Scientist: The target is a NIPSNAP domain-containing protein from Alphaproteobacteria: MIIDHRTYYTKAARTGDFLSLWERMALPYQMKYLEDFIGMFTCDVGDLSQIVHLWRYENQGERERRRTEMYQDPGWLQYIEELKASELLVKMENKILKPVSFSPMQ

The starting nanobody, numbered sequentially like the target, is: EVQLVESGGGLVQAGGFLRLSCELRGSTFSRKAMAWFRQAPGKEREFVAGMSSSTTAAEFVKGRFTISRDNAKSTVYLQMSSLKPEDTAIYFCARMNSRILGRSDRLYAYWGRGTQVTVSS

Here is the predicted structure of the unmutated complex.
């Protein structure tokens, strides 16, 4: 299994606006198409603009397949248009992580 | 296509018992989260109990409602005991595309049509 560790950076003091948009317009489609939602987190100390969300997939092929299906959904495309128009995000990055042998999540 | 079919609702006296059933059709009965929600007239839909690799229940039903499953039948159960008039609601079965159980109804991708539970005094 793999973890997709996604970090989004908002404009200063705009994390709440992004979370509201994401919950309303993105969450339904991510829950429809993607596999295991682990959680979504804000940063309390450090870079306060950060929003972290974590996804678990069986493998990279499953991640790619599921995300490709989601990208084709008209509702997801509407979210992307709203996101672009909002200009709320400054940067997005991800890390694909593998568990070590003693990790409880395998 | 994934389908959830609830059954077992009905009219029962206060202090009584009911067992709700939710059959999963059109998908493998995996470790992905299954949950029961309820909605009383004039109220928002609320989490009742759920399971994935472990189980959890809402505080207002603690000790009275138990969630379980039968893998061979692809069915999840809600065993309801010590029923109160306040438990009167439509009970919905829901399934999440995650093995990590969540309590928000917005996390659940698949829903049954619901089954009515009415508890008379």
């Amino acid at each position: 299994m793999i973890i997709d560790h996604r970090t989004y950076y908002t404009k200063a003091a705009r994390t709440g606006d992004f979370l509201s948009l994401w919950e309303r317009m993105a969450l339904p489609y991510q829950m429809k198409y993607l596999e295991d939602f682990i959680g979504m987190f804000t940063c309390d100390v450090g870079d306060l603009s950060q929003i972290v969300h974590l996804w678990r997939y069986e493998n990279q092929g499953e991640r790619e397949r599921r995300r490709t299906e989601m990208y084709q959904d008209p509702g997801w495309l509407q979210y992307i248009e709203e996101l672009k128009a909002s200009e709320l995000l400054v940067k997005m990055e991800n890390k694909i992580l593998k568990p070590v042998s003693f990790s409880p999540m395998q | 296509e994934v389908q959830l079919v609830e059954s077992g609702g009905g009219l029962v006296q206060a202090g009584g018992f009911l067992r709700l059933s939710c059959e999963l059709r059109g998908s493998t009965f995996s470790r992905k989260a299954m949950a029961w929600f309820r909605q009383a007239p004039g109220k928002e839909r609320e989490f009742v109990a759920g399971m994935s690799s472990s189980t959890t229940a809402a505080e207002f039903v603690k000790g009275r409602f138990t969630i379980s499953r039968d893998n061979a039948k692809s069915t999840v159960y809600l065993q309801m005991s010590s029923l109160k008039p306040e438990d009167t609601a439509i009970y919905f079965c829901a399934r999440m595309n995650s093995r990590i159980l969540g309590r928000s109804d917005r996390l659940y991708a698949y829903w049954g049509r619901g089954t009515q539970v009415t508890v008379s005094s």

Colleague: All structures and binding effects here are a prediction model's presumably reasonable guesses, not measurements.

Scientist: What does S98F+I100V do? In the nanobody's CDR3, S98 rests on target D36 and hydrogen-bonds to F37's backbone, while I100 contacts target I38.

Colleague: The calculation strongly disfavors it and finds no reliable pose. Phenylalanine may crowd that strand, though the two mutations can't be separated.

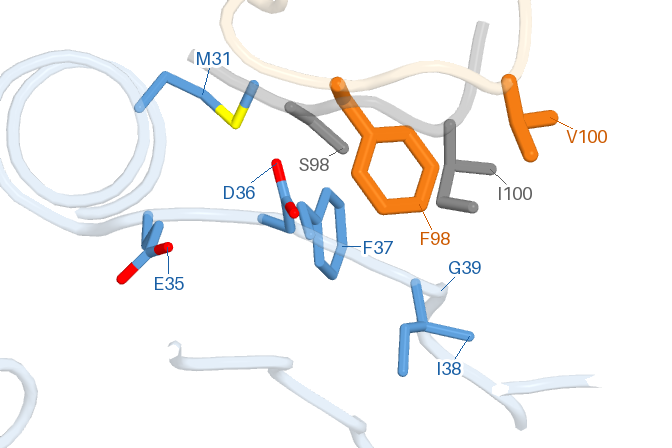
S98F+I100V near target D36, F37 and I38, with old side chains gray, new ones orange and target residues blue. Only one of the repeated predictions is pictured each time, with dashes for its possible hydrogen bonds; the text goes by what most predictions agree on, which may be fewer bonds.

Scientist: And S98I+Y110W? Besides the serine, this replaces a CDR3 tyrosine that grazes target K32.

Colleague: Predicted affinity decreases sharply, again without a dependable pose. Either larger side chain might be hard to accommodate.

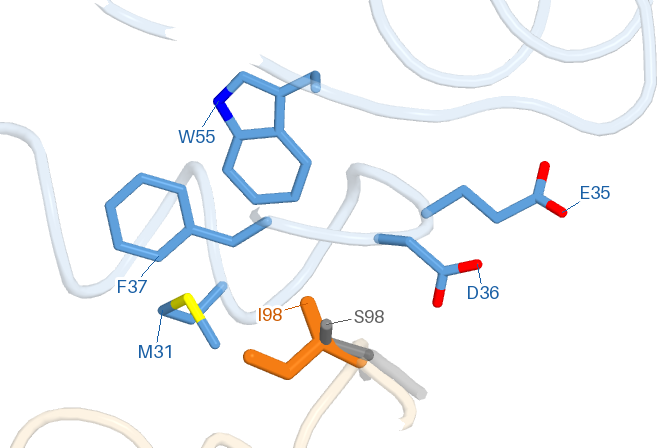
S98I near target D36 and F37.

Scientist: What about K32G+R99L? The nanobody's K32, in CDR1, lies near the like-charged target R66. R99 forms salt bridges with target D36 and E58, close to R56.

Colleague: That is predicted to bind more weakly. G32 makes no stable contact, L99 only brushes target D36 and R56, and nanobody N97 loses its hydrogen bond to target K32. The lost salt bridges may outweigh any relief from repulsion.

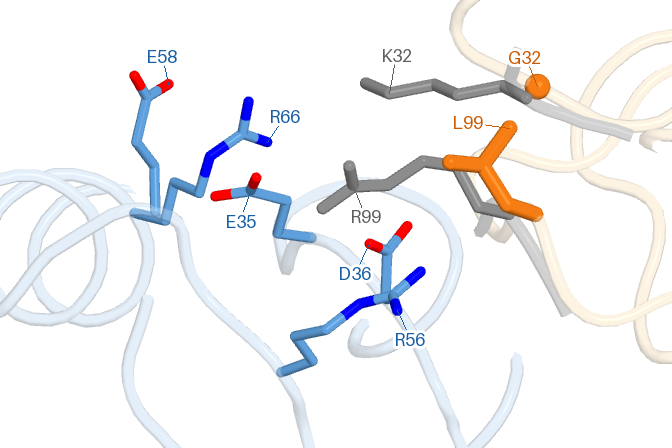
K32G+R99L with target D36, R56, E58 and R66.

Scientist: How does S98E+R106S fare? CDR3's R106 forms a salt bridge with E23 on a target helix.

Colleague: It is computed to be very unfavorable, with no credible pose. Placing an acid beside target D36 and removing the partner of E23 could both hurt.

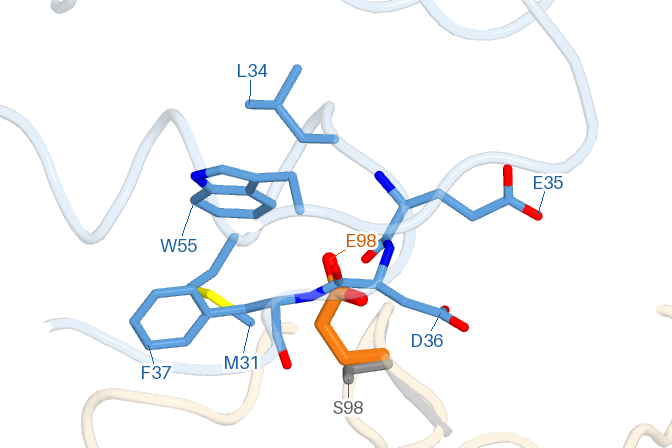
S98E, overlaid on the template's pose, near target E35, D36 and F37.

Scientist: What of F29L, at a CDR1 position with no steady target contact?

Colleague: It is predicted to be neutral. Leucine makes no lasting contact either, and the template keeps F29.

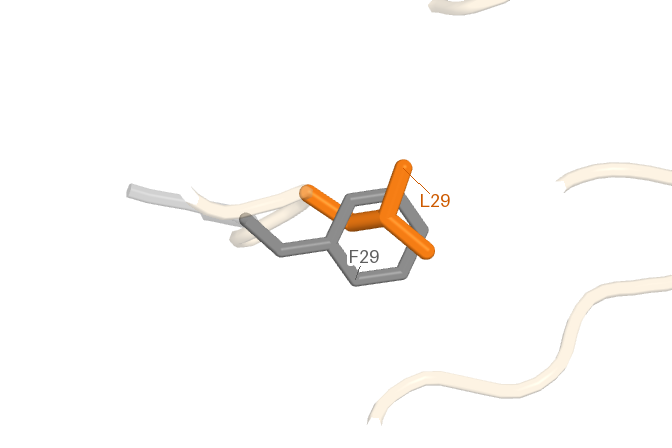
F29L, with no target residue close enough to show.

Scientist: And A109I? This CDR3 alanine just reaches target M31 and K32.

Colleague: Predicted affinity increases, and this becomes the template. I109 settles against target M31, probably adding hydrophobic contact that alanine is too short to make. Nanobody R99 also gains a salt bridge to target E35, I100 reaches target D36, and the nanobody's K32 no longer sits near target R66.

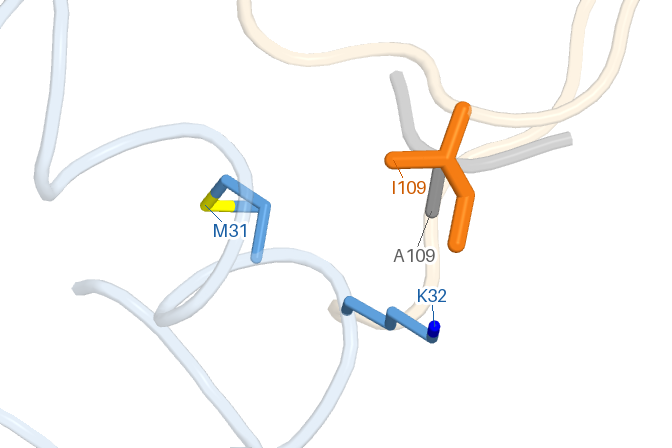
A109I beside target M31 and K32.

Scientist: What happens with R99P? The arginine now pairs with target E35 and D36, and its backbone hydrogen-bonds to D36.

Colleague: The variant is predicted to bind far more weakly. Proline still touches target D36, but its lack of both charge and a backbone NH probably explains the loss. A new salt bridge from nanobody K32 to D36 doesn't compensate.

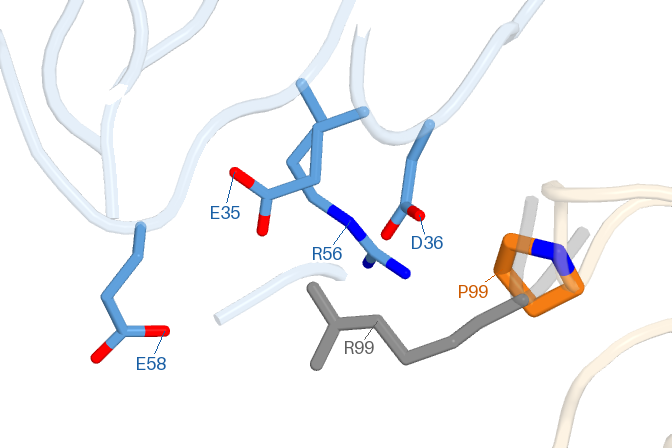
R99P near target E35, D36, R56 and E58.

Scientist: How about I100V+R106V? I100 lies against target D36 and I38, while R106 holds target E23 by a salt bridge and a hydrogen bond to its backbone.

Colleague: That is predicted to be highly deleterious. V100 hardly reaches target I38, and V106 lies on target L27 instead of E23. Reduced packing and lost charge pairing could each contribute.

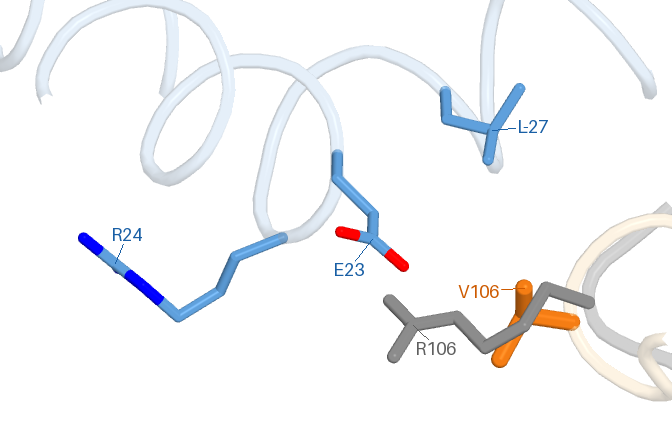
R106V near target E23, R24 and L27.

Scientist: And I109D, replacing the isoleucine against target M31?

Colleague: Predicted affinity decreases steeply. Aspartate makes no stable contact, which suggests that the methionine wants a nonpolar neighbor.

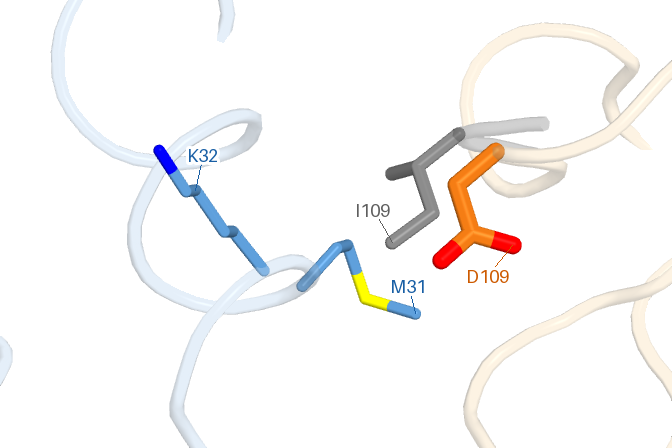
I109D beside target M31 and K32.

Scientist: What does L107P do? This CDR3 leucine covers target L27, M31 and F37.

Colleague: It is computed to make little difference, so the template keeps leucine. Proline only skims target L27 and M31. New hydrogen bonds, including one between the backbones of nanobody N97 and target F37, may offset the lost contacts.

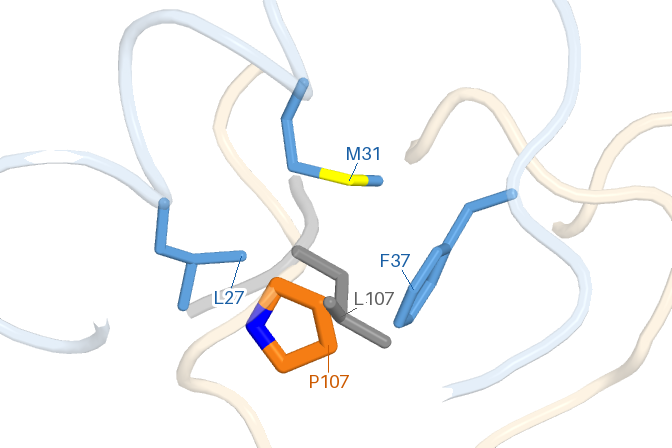
L107P by target L27, M31 and F37.

Scientist: What if both of those hydrophobic residues change, in I100T+L107I?

Colleague: The pair is disfavored by the calculation. T100 only grazes target F37, I38 and R56, while I107 keeps L27 and M31 but loses F37. Poorer hydrophobic coverage is a plausible cause.

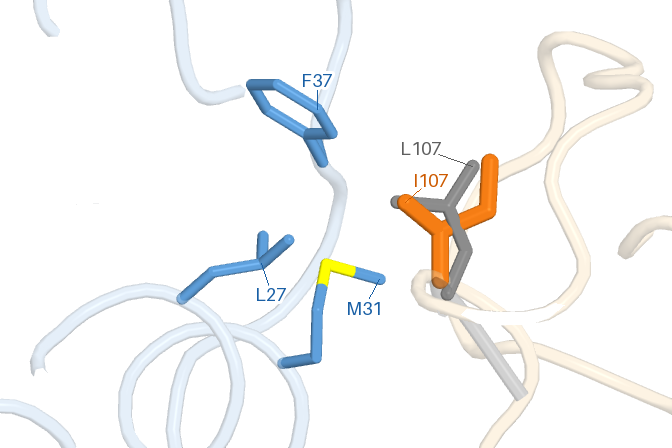
L107I by target L27, M31 and F37.

Scientist: And L107F, putting a ring on the leucine's patch?

Colleague: It is computed to be strongly unfavorable. F107 retains only target L27, and nanobody R99 loses target E35. Since proline is tolerated, the trouble is probably poorly fitting bulk more than lost contact.

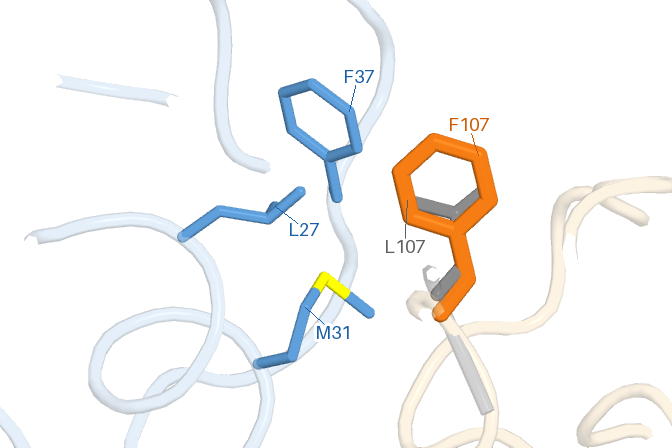
L107F by target L27, M31 and F37.

Scientist: What about N97Y+L107M? Along with the leucine, this replaces the CDR3 asparagine that hydrogen-bonds to the backbone of target M31 and K32.

Colleague: Predicted affinity decreases greatly, and no trustworthy pose emerges. Tyrosine may be unable to reproduce those close hydrogen bonds, though methionine could share the blame.

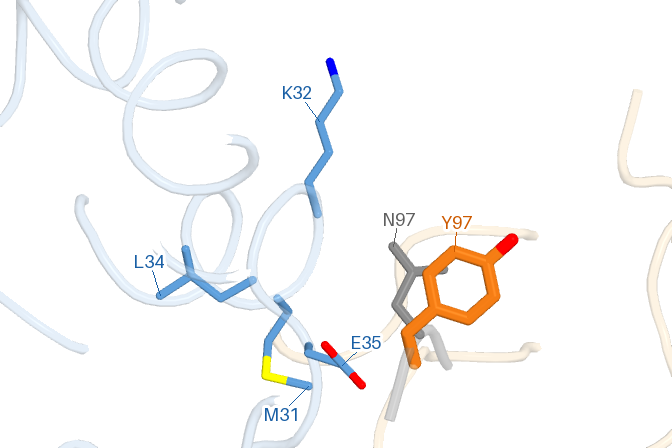
N97Y near target M31, K32, L34 and E35.

Scientist: How does I100G+L107I compare, removing the side chain on target D36 and I38 and reshaping the leucine?

Colleague: It is heavily disfavored by the calculation. G100 scarcely meets target D36 and F37, and I107 keeps only L27. This is worse than I100T+L107I, suggesting that side-chain volume at 100 matters.

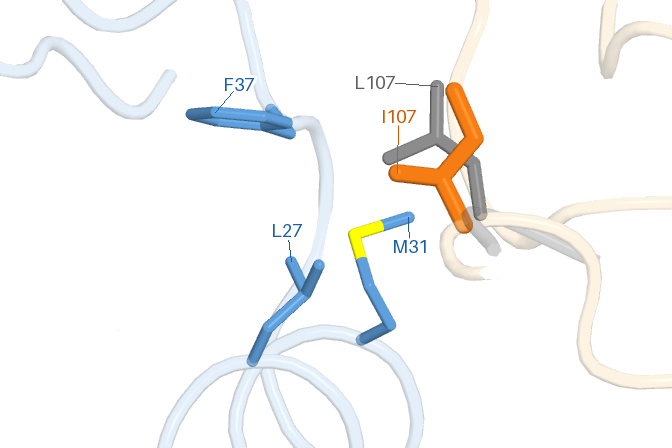
L107I, in the I100G+L107I variant, near target L27, M31 and F37.

Scientist: And R99G, removing the side chain that pairs with target E35 and D36?

Colleague: That is predicted to be deleterious, though less so than proline. Glycine loses the salt bridges but keeps the backbone hydrogen bond to target D36, so charge and backbone both seem to count.

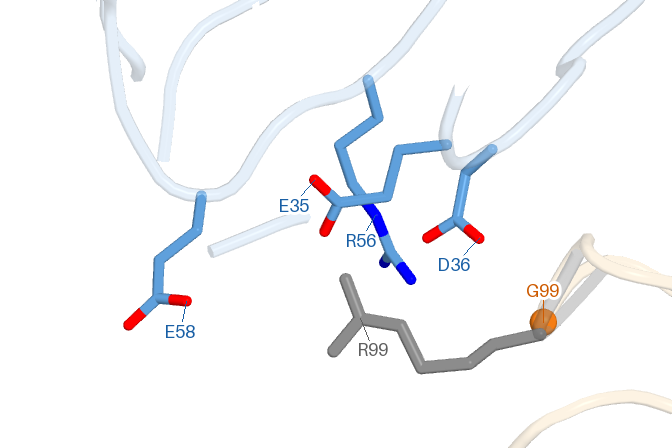
R99G near target E35, D36, R56 and E58.

Scientist: What of T56D+Y108F? Neither T56 in CDR2 nor Y108 in CDR3 has a steady target contact.

Colleague: This variant is predicted to bind more tightly, and both mutations enter the template. Neither new residue engages the target, so the contacts don't explain the gain or show which is responsible.

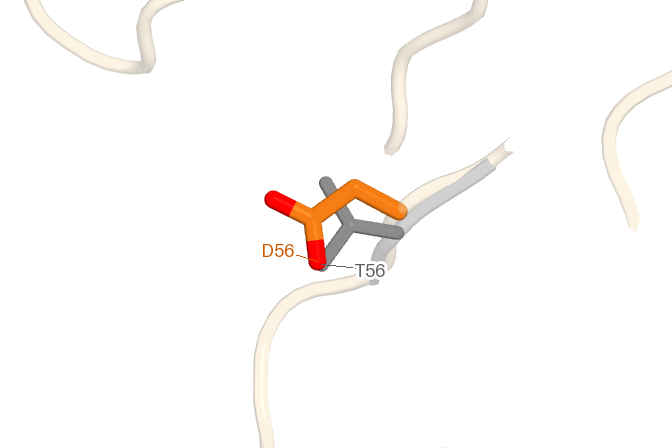
T56D, with no target residue close enough to show.

Scientist: What does S98Y+I100W do? S98 still sits against target D36 and F37, and I100 now touches target D36, I38 and R56.

Colleague: It is predicted to be severely deleterious, with no reliable pose. That happens in every variant so far that replaces S98, so tryptophan can't be judged separately.

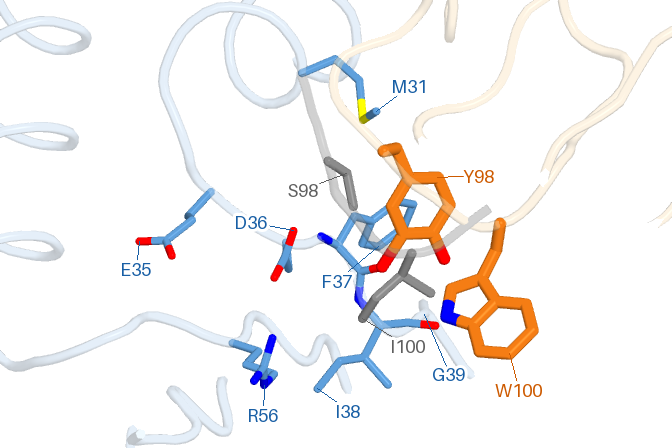
S98Y+I100W near target D36, F37, I38 and R56.

Scientist: And S98K alone, replacing the serine next to acidic target D36?

Colleague: Predicted affinity decreases drastically, and again no convincing pose forms. Even a complementary charge fails, which suggests a need for serine's small size, its hydrogen bond to target F37, or both.

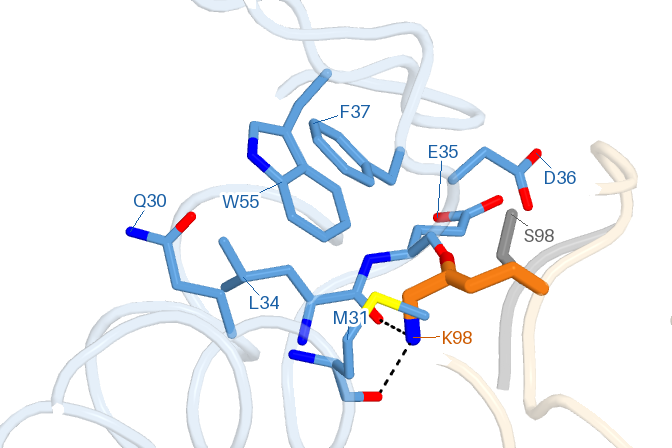
S98K near target E35, D36 and F37.

Scientist: How about F29L+I100F? F29 still has no steady contact, and I100 lies on target D36, I38 and R56.

Colleague: The calculation favors it, making it the new template. F100 keeps those partners and adds target F37 and M105. Nanobody K32 gains a salt bridge to target D36, while R99 loses the one to E35. L29 remains out of contact and is neutral alone in an earlier template, so the ring's broader packing is the likelier cause.

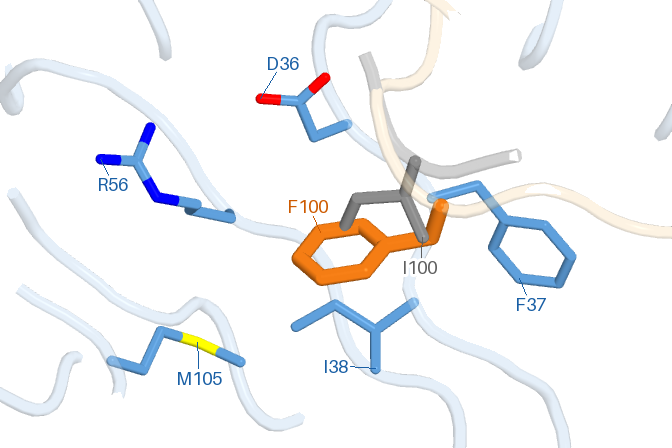
I100F against target D36, F37, I38, R56 and M105.

Scientist: Which design comes out best overall?

Colleague: That one, carrying F29L+T56D+Y108F+A109I+I100F. It has a confidently modelled interface and is predicted to bind far more tightly than the starting nanobody: EVQLVESGGGLVQAGGFLRLSCELRGSTLSRKAMAWFRQAPGKEREFVAGMSSSTDAAEFVKGRFTISRDNAKSTVYLQMSSLKPEDTAIYFCARMNSRFLGRSDRLFIYWGRGTQVTVSS

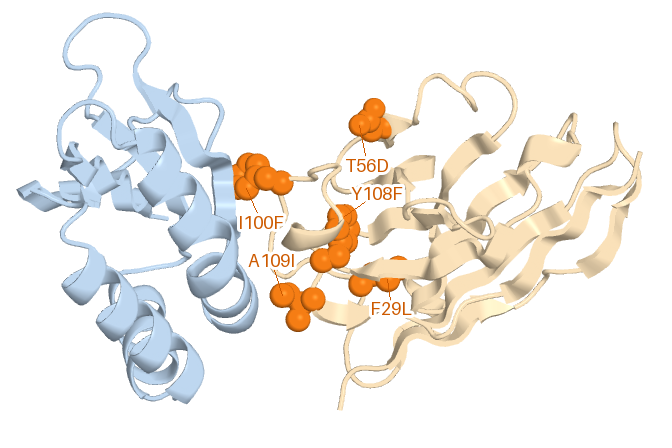
The final complex, with the target pale blue, the nanobody pale orange and side chains that differ from the start as orange spheres.

Scientist: So what does this target want from a binder?

Colleague: The predictions favor a CDR3 fitted closely to the target's D36 to I38 strand and the neighboring helix. They favor serine at nanobody position 98, hydrogen-bonding to the backbone of target F37, and arginine at 99, pairing with target D36 and E58. N97, bonding to the backbone of target M31 and K32, and R106, pairing with target E23, also look worth keeping, though neither is changed alone.

Around these polar contacts, the predictions favor fitted hydrophobic side chains: phenylalanine at 100 across target F37, I38 and M105, isoleucine at 109 on target M31, and leucine at 107, where proline is also tolerated. They disfavor larger residues at 98, proline or loss of charge at 99, phenylalanine at 107, aspartate at 109 and, judging from paired mutations, smaller residues at 100.